# Fitting a minibinder to an FMN reductase

How can a small protein grip a surface where oily side chains are mixed in with charged ones? That was the problem posed by this site on an NADPH-dependent FMN reductase from Sporolactobacillus. The target's F115, M116, L118 and Y120 offered nonpolar surface, but E112, K113, D119, K123 and R135 lay among and around them. Covering such a patch also risks stripping water from charges that then need new partners.

Target sequence: MNKVVILSGSPAPGSRTEKVLQFMGDKLQEHGVSVKIISVREVSPETLFHADFQAREIHRIADFLAGADGCIVASPVYNVSLTGVLKALLDVLPRDIFSGMPVLPMMTGGTEKHFMALDYALKPVLAFMKGDILRGIYVMDKQISRTGNPPIKDEETLRRMDGQLAELLGRMKLKESTLCGDAEVKG

Starting binder, a 65-residue minibinder: SVRLTEKEKDLLRVHMASYGLEFDENEDPESEGMQQLMRMFKDLLKMLRAQGMNYDEMREFLKNQ

Modelled complex:
């Protein structure tokens, strides 16, 4: 019914960021949401390096995003910012790609001292691209198990994650309910 | 080096708590990480003040995003 696209900005395979995103996707699917995860690693390096916004693969990603009811955009913290590869992908998407859409930012990092990468780097770009930006989630690397299931055991982190996912779902359902009688009630 | 006033510490504490993070006020304020954190936060406060926010308005903004 509702669709969420998760945009993963991690250049590293099997990263903590990707593990958290899979876990968030699983939680959304438990609520009947269709989830598509798109990683920057799936995009040709030549397309990103040369900013080829005419590439077929960029058009396909833009189509997935345009068809979504909500979006999660995530990155590990690199130099108190989003990854360069995520920025390169965002640079070749339509600048209003998130218009009319709630967007949940998420970052992972090695220290709490870099949490404002959300405030200074990721959220401003998403807001410029017309997203309805949620508070977001900051997860410290030490709280993420690459091999564990669940990958996060810290109760406070799980509570805040669940709260942000509920907020995402809630904003998606408000948009749906204004379409006259198709509202789905969720607790 | 950078230092926060008591009011600025309150604001940082509230902002960190909005992300489920704790401000360790006992950590060495001269450490590289703490200096980076405090500099970034004072810059954020300058931007909010430039928009005309007073202390109470900044506190509410930082608490709720």
């Amino acid at each position: 019914m509702n669709k969420v696209v998760i945009l993963s900005g991690s250049p590293a395979p099997g990263s903590r960021t990707e593990k958290v995103l899979q876990f968030m996707g699983d939680k959304l699917q438990e609520h009947g949401v269709s989830v598509k995860i798109i990683s920057v690693r799936e995009v040709s390096p030549e397309t990103l390096f040369h900013a080829d916004f005419q590439a077929r693969e960029i058009h396909r990603i833009a189509d997935f995003l345009a068809g979504a009811d909500g979006c999660i955009v995530a990155s590990p913290v690199y130099n108190v910012s989003l990854t360069g590869v995520l920025k390169a992908l965002l640079d070749v998407l339509p600048r209003d790609i998130f218009s009319g859409m709630p967007v949940l930012p998420m970052m992972t990092g090695g220290t709490e001292k870099h949490f404002m990468a959300l405030d200074y780097a990721l959220k401003p770009v998403l807001a410029f691209m017309k997203g309805d930006i949620l508070r977001g989630i900051y997860v410290m690397d030490k709280q993420i198990s690459r091999t564990g299931n669940p990958p996060i055991k810290d109760e406070e982190t799980l509570r805040r994650m669940d709260g942000q996912l509920a907020e995402l779902l809630g904003r998606m359902k408000l948009k749906e309910s204004t379409l006259c009688g198709d509202a789905e009630v969720k607790g | 080096s950078v230092r926060l006033t008591e009011k600025e510490k309150d604001l940082l504490r509230v902002h960190m708590a909005s992300y489920g993070l704790e401000f360790d006020e006992n950590e060495d304020p001269e450490s590289e990480g703490m200096q980076q954190l405090m500099r970034m936060f004072k810059d954020l406060l300058k931007m909010l003040r430039a928009q005309g926010m007073n202390y109470d308005e900044m506190r509410e903004f930082l608490k709720n995003q």

The binder met the site mainly through its first two helices and the loop between them. Each design was made from the best one so far, the incumbent, and compared with it. All structures and binding effects described here were computed, not measured.

## Design 1: S31G

The binder's S31 sat in the loop leading into helix 2 and had no steady contact with the target. When S31G was modeled, the complex was destabilized.

Glycine made no steady contact either, although the binder's N64 gained a backbone hydrogen bond to the target's R135. The contacts did not explain the loss; a more flexible loop is one possibility. The starting design remained the incumbent.

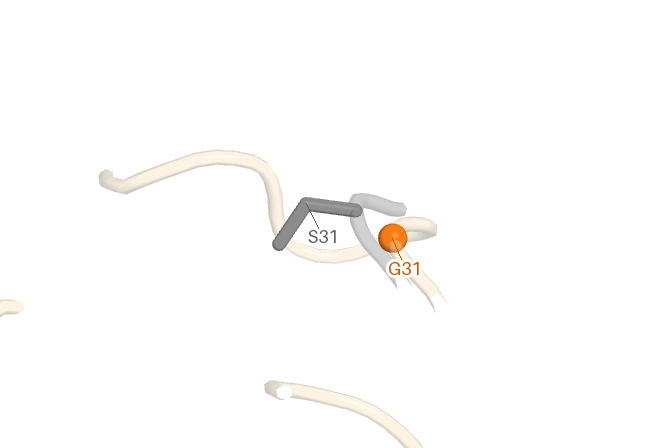
S31G, with no target residue near enough to draw; close-ups show the old side chain in gray, the new one in orange and target residues in blue. Throughout, dashed lines are the polar contacts of just the one model drawn; the text follows the consensus of the predictions, so the two can differ.

## Design 2: Y19F

Y19, on binder helix 1, packed against the target's F115, L118 and R135 and hydrogen-bonded to D119, K123 and the backbone of R135. Introducing Y19F was predicted to lower binding.

Phenylalanine kept the packing but lost those hydrogen bonds. It gained a backbone hydrogen bond to the target's R160, and new contacts appeared from the binder's L21 and Q36, but these did not compensate. The hydroxyl probably mattered because it gave a partner to polar groups beside the ring. Tyrosine stayed.

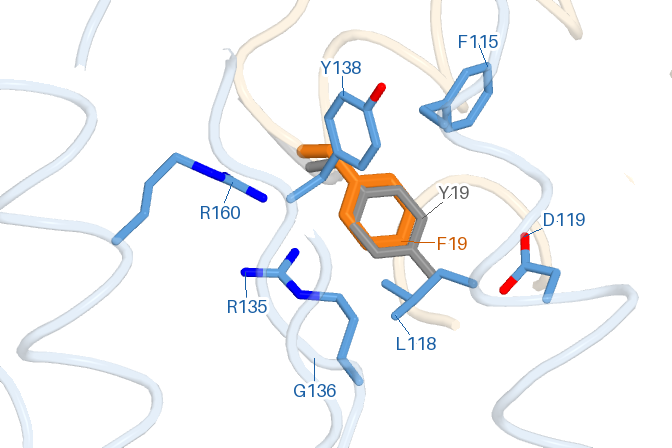
Y19F beside target residues F115, L118, D119, R135, G136, Y138 and R160.

## Design 3: A17E and M40L

The binder's A17, on helix 1, only grazed the target's R160, while M40, on helix 2, packed against V80, M116 and Y120 and made a backbone hydrogen bond to Y120. In predicted binding, A17E with M40L put the design on par with the incumbent.

E17 made a backbone hydrogen bond to R160. The shorter L40 kept the M116 and Y120 contacts but lost V80, and the binder's Q36 bonded to the target's H114. Gains and losses may have canceled, or neither replacement mattered much. Neither was kept.

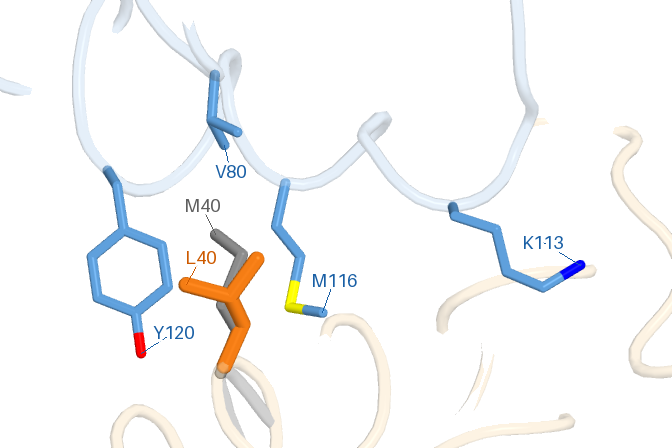
M40L beside target residues V80, K113, M116 and Y120.

## Design 4: L21D

L21, in the binder loop after helix 1, nestled against the target's E112, F115 and Y138. With L21D applied, the computed association with the target weakened sharply.

No reliable binding arrangement emerged, so there were no new contacts to interpret. Aspartate would have put a negative charge against aromatic rings and near the acidic E112, a likely poor substitute for leucine's hydrocarbon. Leucine was retained.

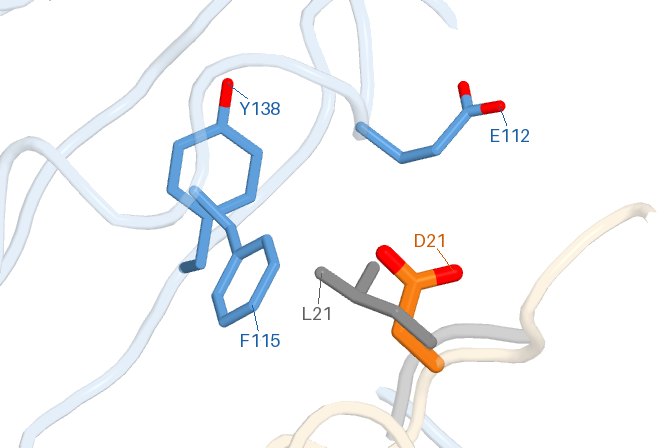
L21D laid onto the earlier design's pose, with target residues E112, F115 and Y138.

## Design 5: Q65W

The binder's last residue, Q65, brushed the target's D119, K123 and R135. When Q65W was modeled, the stability of the complex was essentially unaffected.

Tryptophan packed against D119 and K123 and made a backbone hydrogen bond to K123. A large ring on a potentially mobile chain end, resting against charged residues, may have offered little net benefit. The incumbent stood.

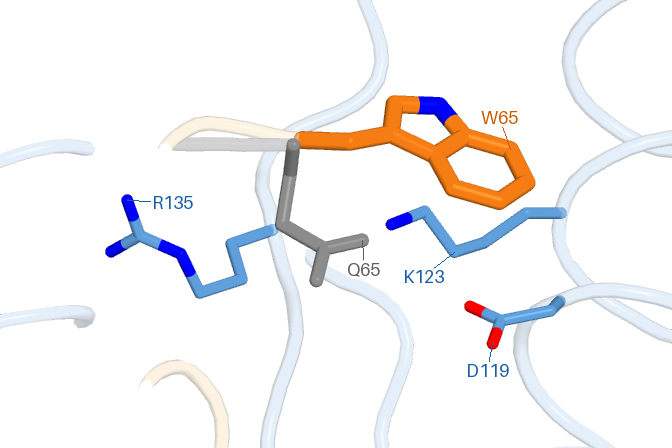
Q65W beside target residues D119, K123 and R135.

## Design 6: L12F

L12, on binder helix 1, rested against the target's F115. Introducing L12F was predicted to lower binding drastically.

The complex could no longer be modeled with confidence. Two aromatic rings can pack well, but several binder side chains already surrounded F115, and a larger, rigid one probably did not fit. L12 stayed.

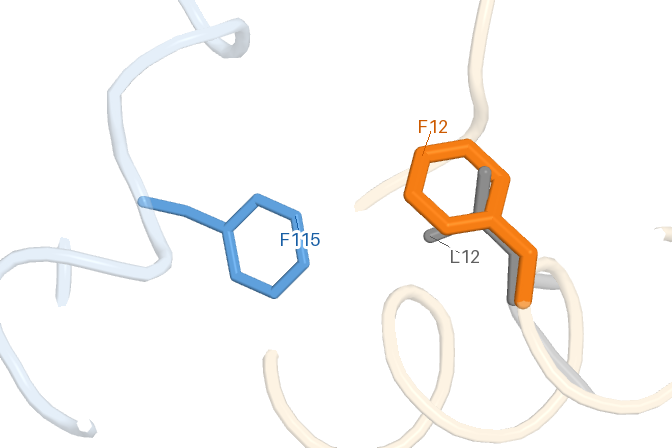
L12F beside target residue F115.

## Design 7: L44Y

L44, on binder helix 2, contributed only a backbone hydrogen bond to the target's Y120. In terms of predicted binding, L44Y made the design superior to the incumbent.

Tyrosine kept that bond and packed against the target's M116, D119 and Y120. Elsewhere, the binder's S18 and N64 picked up contacts with R135, while M47 lost its packing on Y120. The longer, flat side chain apparently reached surface that leucine had left uncovered, and its polar tip may have suited the partly charged surroundings. This design became the incumbent.

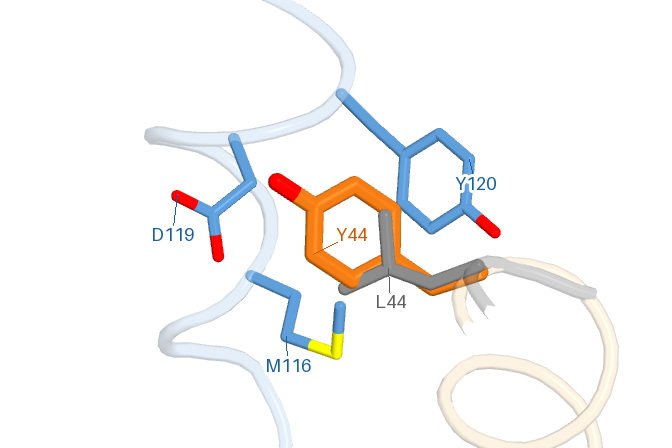
L44Y beside target residues M116, D119 and Y120.

## Design 8: F23Y

F23 lay in the binder loop between helices 1 and 2, without steady contact with the target. With F23Y applied, the modeled interaction weakened.

Tyrosine did not engage the target either, so the interface offered no explanation. The added hydroxyl might have disturbed the binder's own packing. The replacement was dropped.

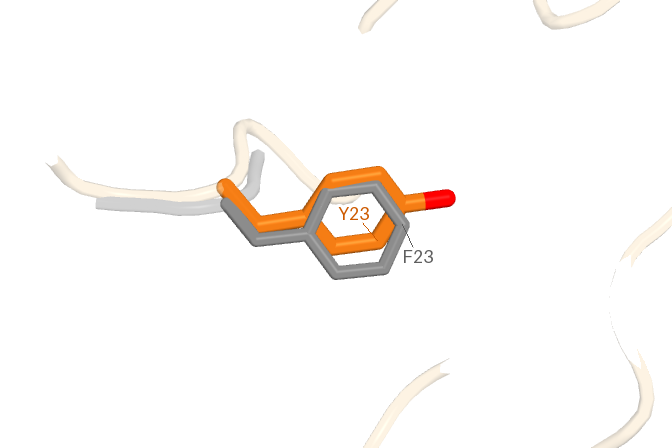
F23Y, with no target residue near enough to draw.

## Design 9: D43A

The binder's D43, on helix 2, lay at the fringe of the target's Y120. When D43A was modeled, the complex became less stable.

Alanine had no steady target contact, and the binder's S18 lost its packing against R135. Aspartate may have had a role in the binder's structure or charge balance, but its faint contact did not reveal one. D43 remained.

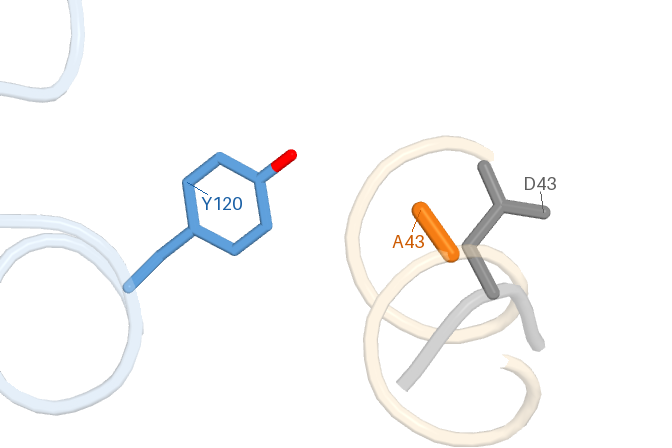
D43A beside target residue Y120.

## Design 10: E32P and M40Q

The binder's E32, at the start of helix 2, had no steady target contact, whereas M40 lay against the target's V80, M116 and Y120. Introducing E32P and M40Q together was predicted to raise binding.

P32 stayed clear of the target. Q40 lost V80 but kept the packing on M116 and Y120 and the backbone hydrogen bond to Y120, while the binder's Q36 bonded to the backbone of the target's K113. Proline often suits a helix's first turn, and glutamine can pack with its stem while presenting a polar tip. Either could have helped, and their effects were not separated. Both joined Y44 in the new incumbent.

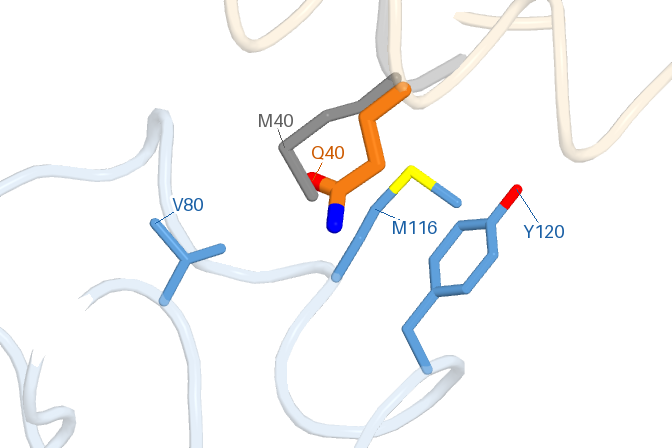
M40Q beside target residues V80, M116 and Y120.

## Design 11: M34D

M34, early in binder helix 2, packed against the target's K113. In predicted binding, M34D left the design inferior to the incumbent.

Aspartate still packed on K113 and formed a salt bridge with it, and the binder's L37 gained contact with M116. An exposed salt bridge often earns little, however, and aspartate is generally less favorable in a helix than methionine. Those costs may have outweighed the charge pairing. Methionine stayed.

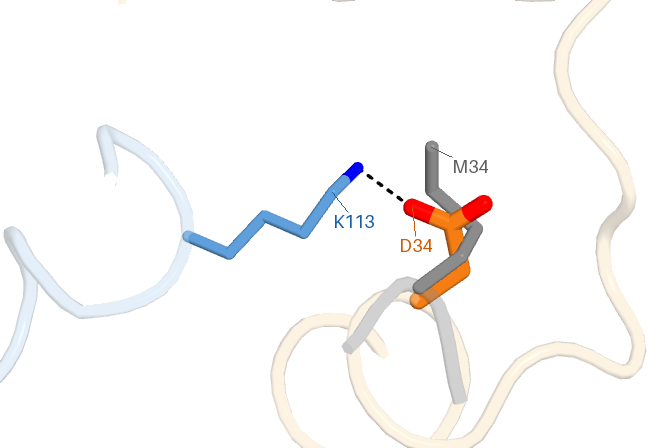
M34D beside target residue K113.

## Design 12: D43F

This design returned to the binder's D43 and its glancing contact with the target's Y120. With D43F applied, the computed interaction weakened.

Phenylalanine did pack against Y120, to no overall benefit. Since both a small and a large nonpolar residue had fared worse here, the shared cause may have been loss of aspartate's charge or polarity. The incumbent was unchanged.

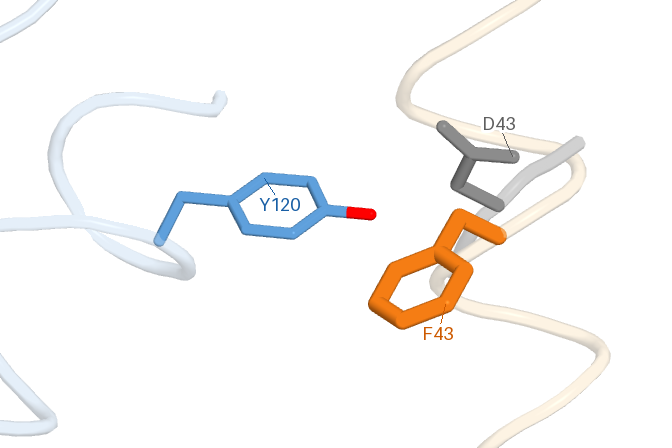
D43F beside target residue Y120.

## Design 13: G33A and Q40I

On binder helix 2, G33 skimmed the target's K113, and Q40 packed against M116 and Y120, with a backbone hydrogen bond to Y120. When G33A and Q40I were modeled together, the complex was destabilized.

A33 packed against K113, but I40 retained only M116, and the binder's Q36 lost its bond to the K113 backbone. The added methyl at 33 or isoleucine's branching near the backbone could have shifted the helix. Neither could be singled out, and both were discarded.

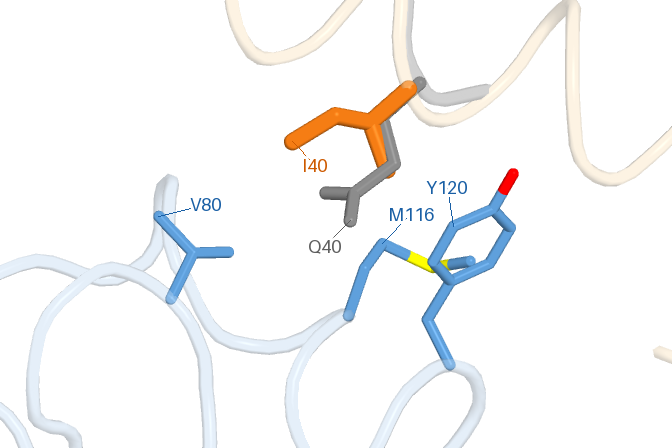
Q40I beside target residues V80, M116 and Y120.

## Design 14: G20S and M34D

The binder's G20, just after helix 1, made only passing contact with the target's R160, and M34 packed against K113. Introducing G20S with M34D was predicted to lower binding substantially.

S20 merely brushed the target's E156 and R160, and D34 packed on K113 without a salt bridge. The binder's L37 traded F115 for M116, Q40 lost M116, and Q36 lost its bond to K113. M34D alone had cost less, which suggested that G20S added to the damage, perhaps because the turn needed a backbone shape most accessible to glycine. Neither was carried forward.

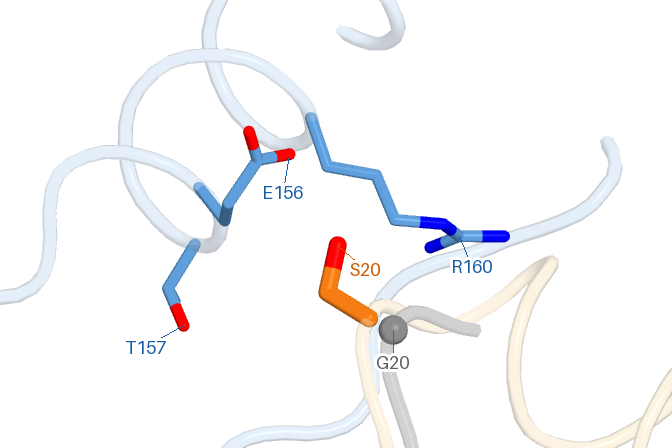
G20S beside target residues E156, T157 and R160.

## Design 15: F41M

F41, on binder helix 2, packed against the target's M116. In terms of predicted binding, F41M made the design superior to the incumbent.

Methionine packed against the same residue, so no new partner at this position explained the gain. Its flexible chain may have fitted M116, or the binder's own core, more comfortably than a rigid ring. The replacement was kept.

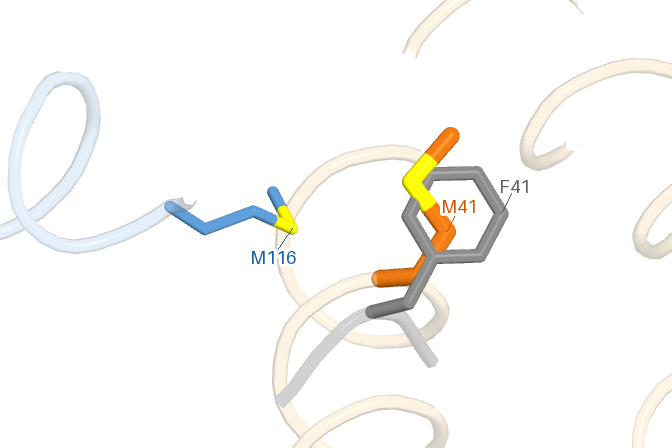
F41M beside target residue M116.

## What this target wants from a binder

The best design was the last, carrying E32P, M40Q, F41M and L44Y. It was predicted to bind far better than the starting design, with a confidently modeled interface.

Final sequence: SVRLTEKEKDLLRVHMASYGLEFDENEDPESPGMQQLMRQMKDYLKMLRAQGMNYDEMREFLKNQ

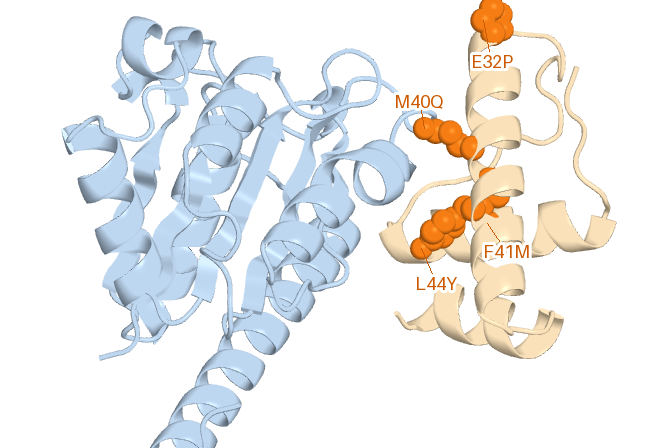
The final complex, with the target in pale blue, the binder in pale orange and side chains that differ from the start as orange spheres.

The predictions favored a close-fitting cover over the target's F115, supplied by the binder's L12, H15, M16, Y19, L21 and L37. Positions 12 and 21 did best as leucine, with extra bulk at 12 and negative charge at 21 both very costly. Position 19 favored tyrosine, which combined packing with hydrogen bonds to the target's K123 and R135 backbone.

Against the target's M116 and Y120, the predictions favored a broad tyrosine at binder position 44, a flexible methionine at 41, and glutamine at 40, the last supported only together with proline at 32. The target's K113 was met by a salt bridge from the binder's E27, a backbone-directed hydrogen bond from Q36 and packing from M34, where methionine was preferred to aspartate.

The predictions argued against nonpolar replacements for the binder's D43, and for preserving its F23, S31 and probably G20, despite their slight or absent target contacts. They also warned against judging a replacement by its new contacts alone: a salt bridge at 34 and aromatic packing at 43 both came with weaker predicted binding.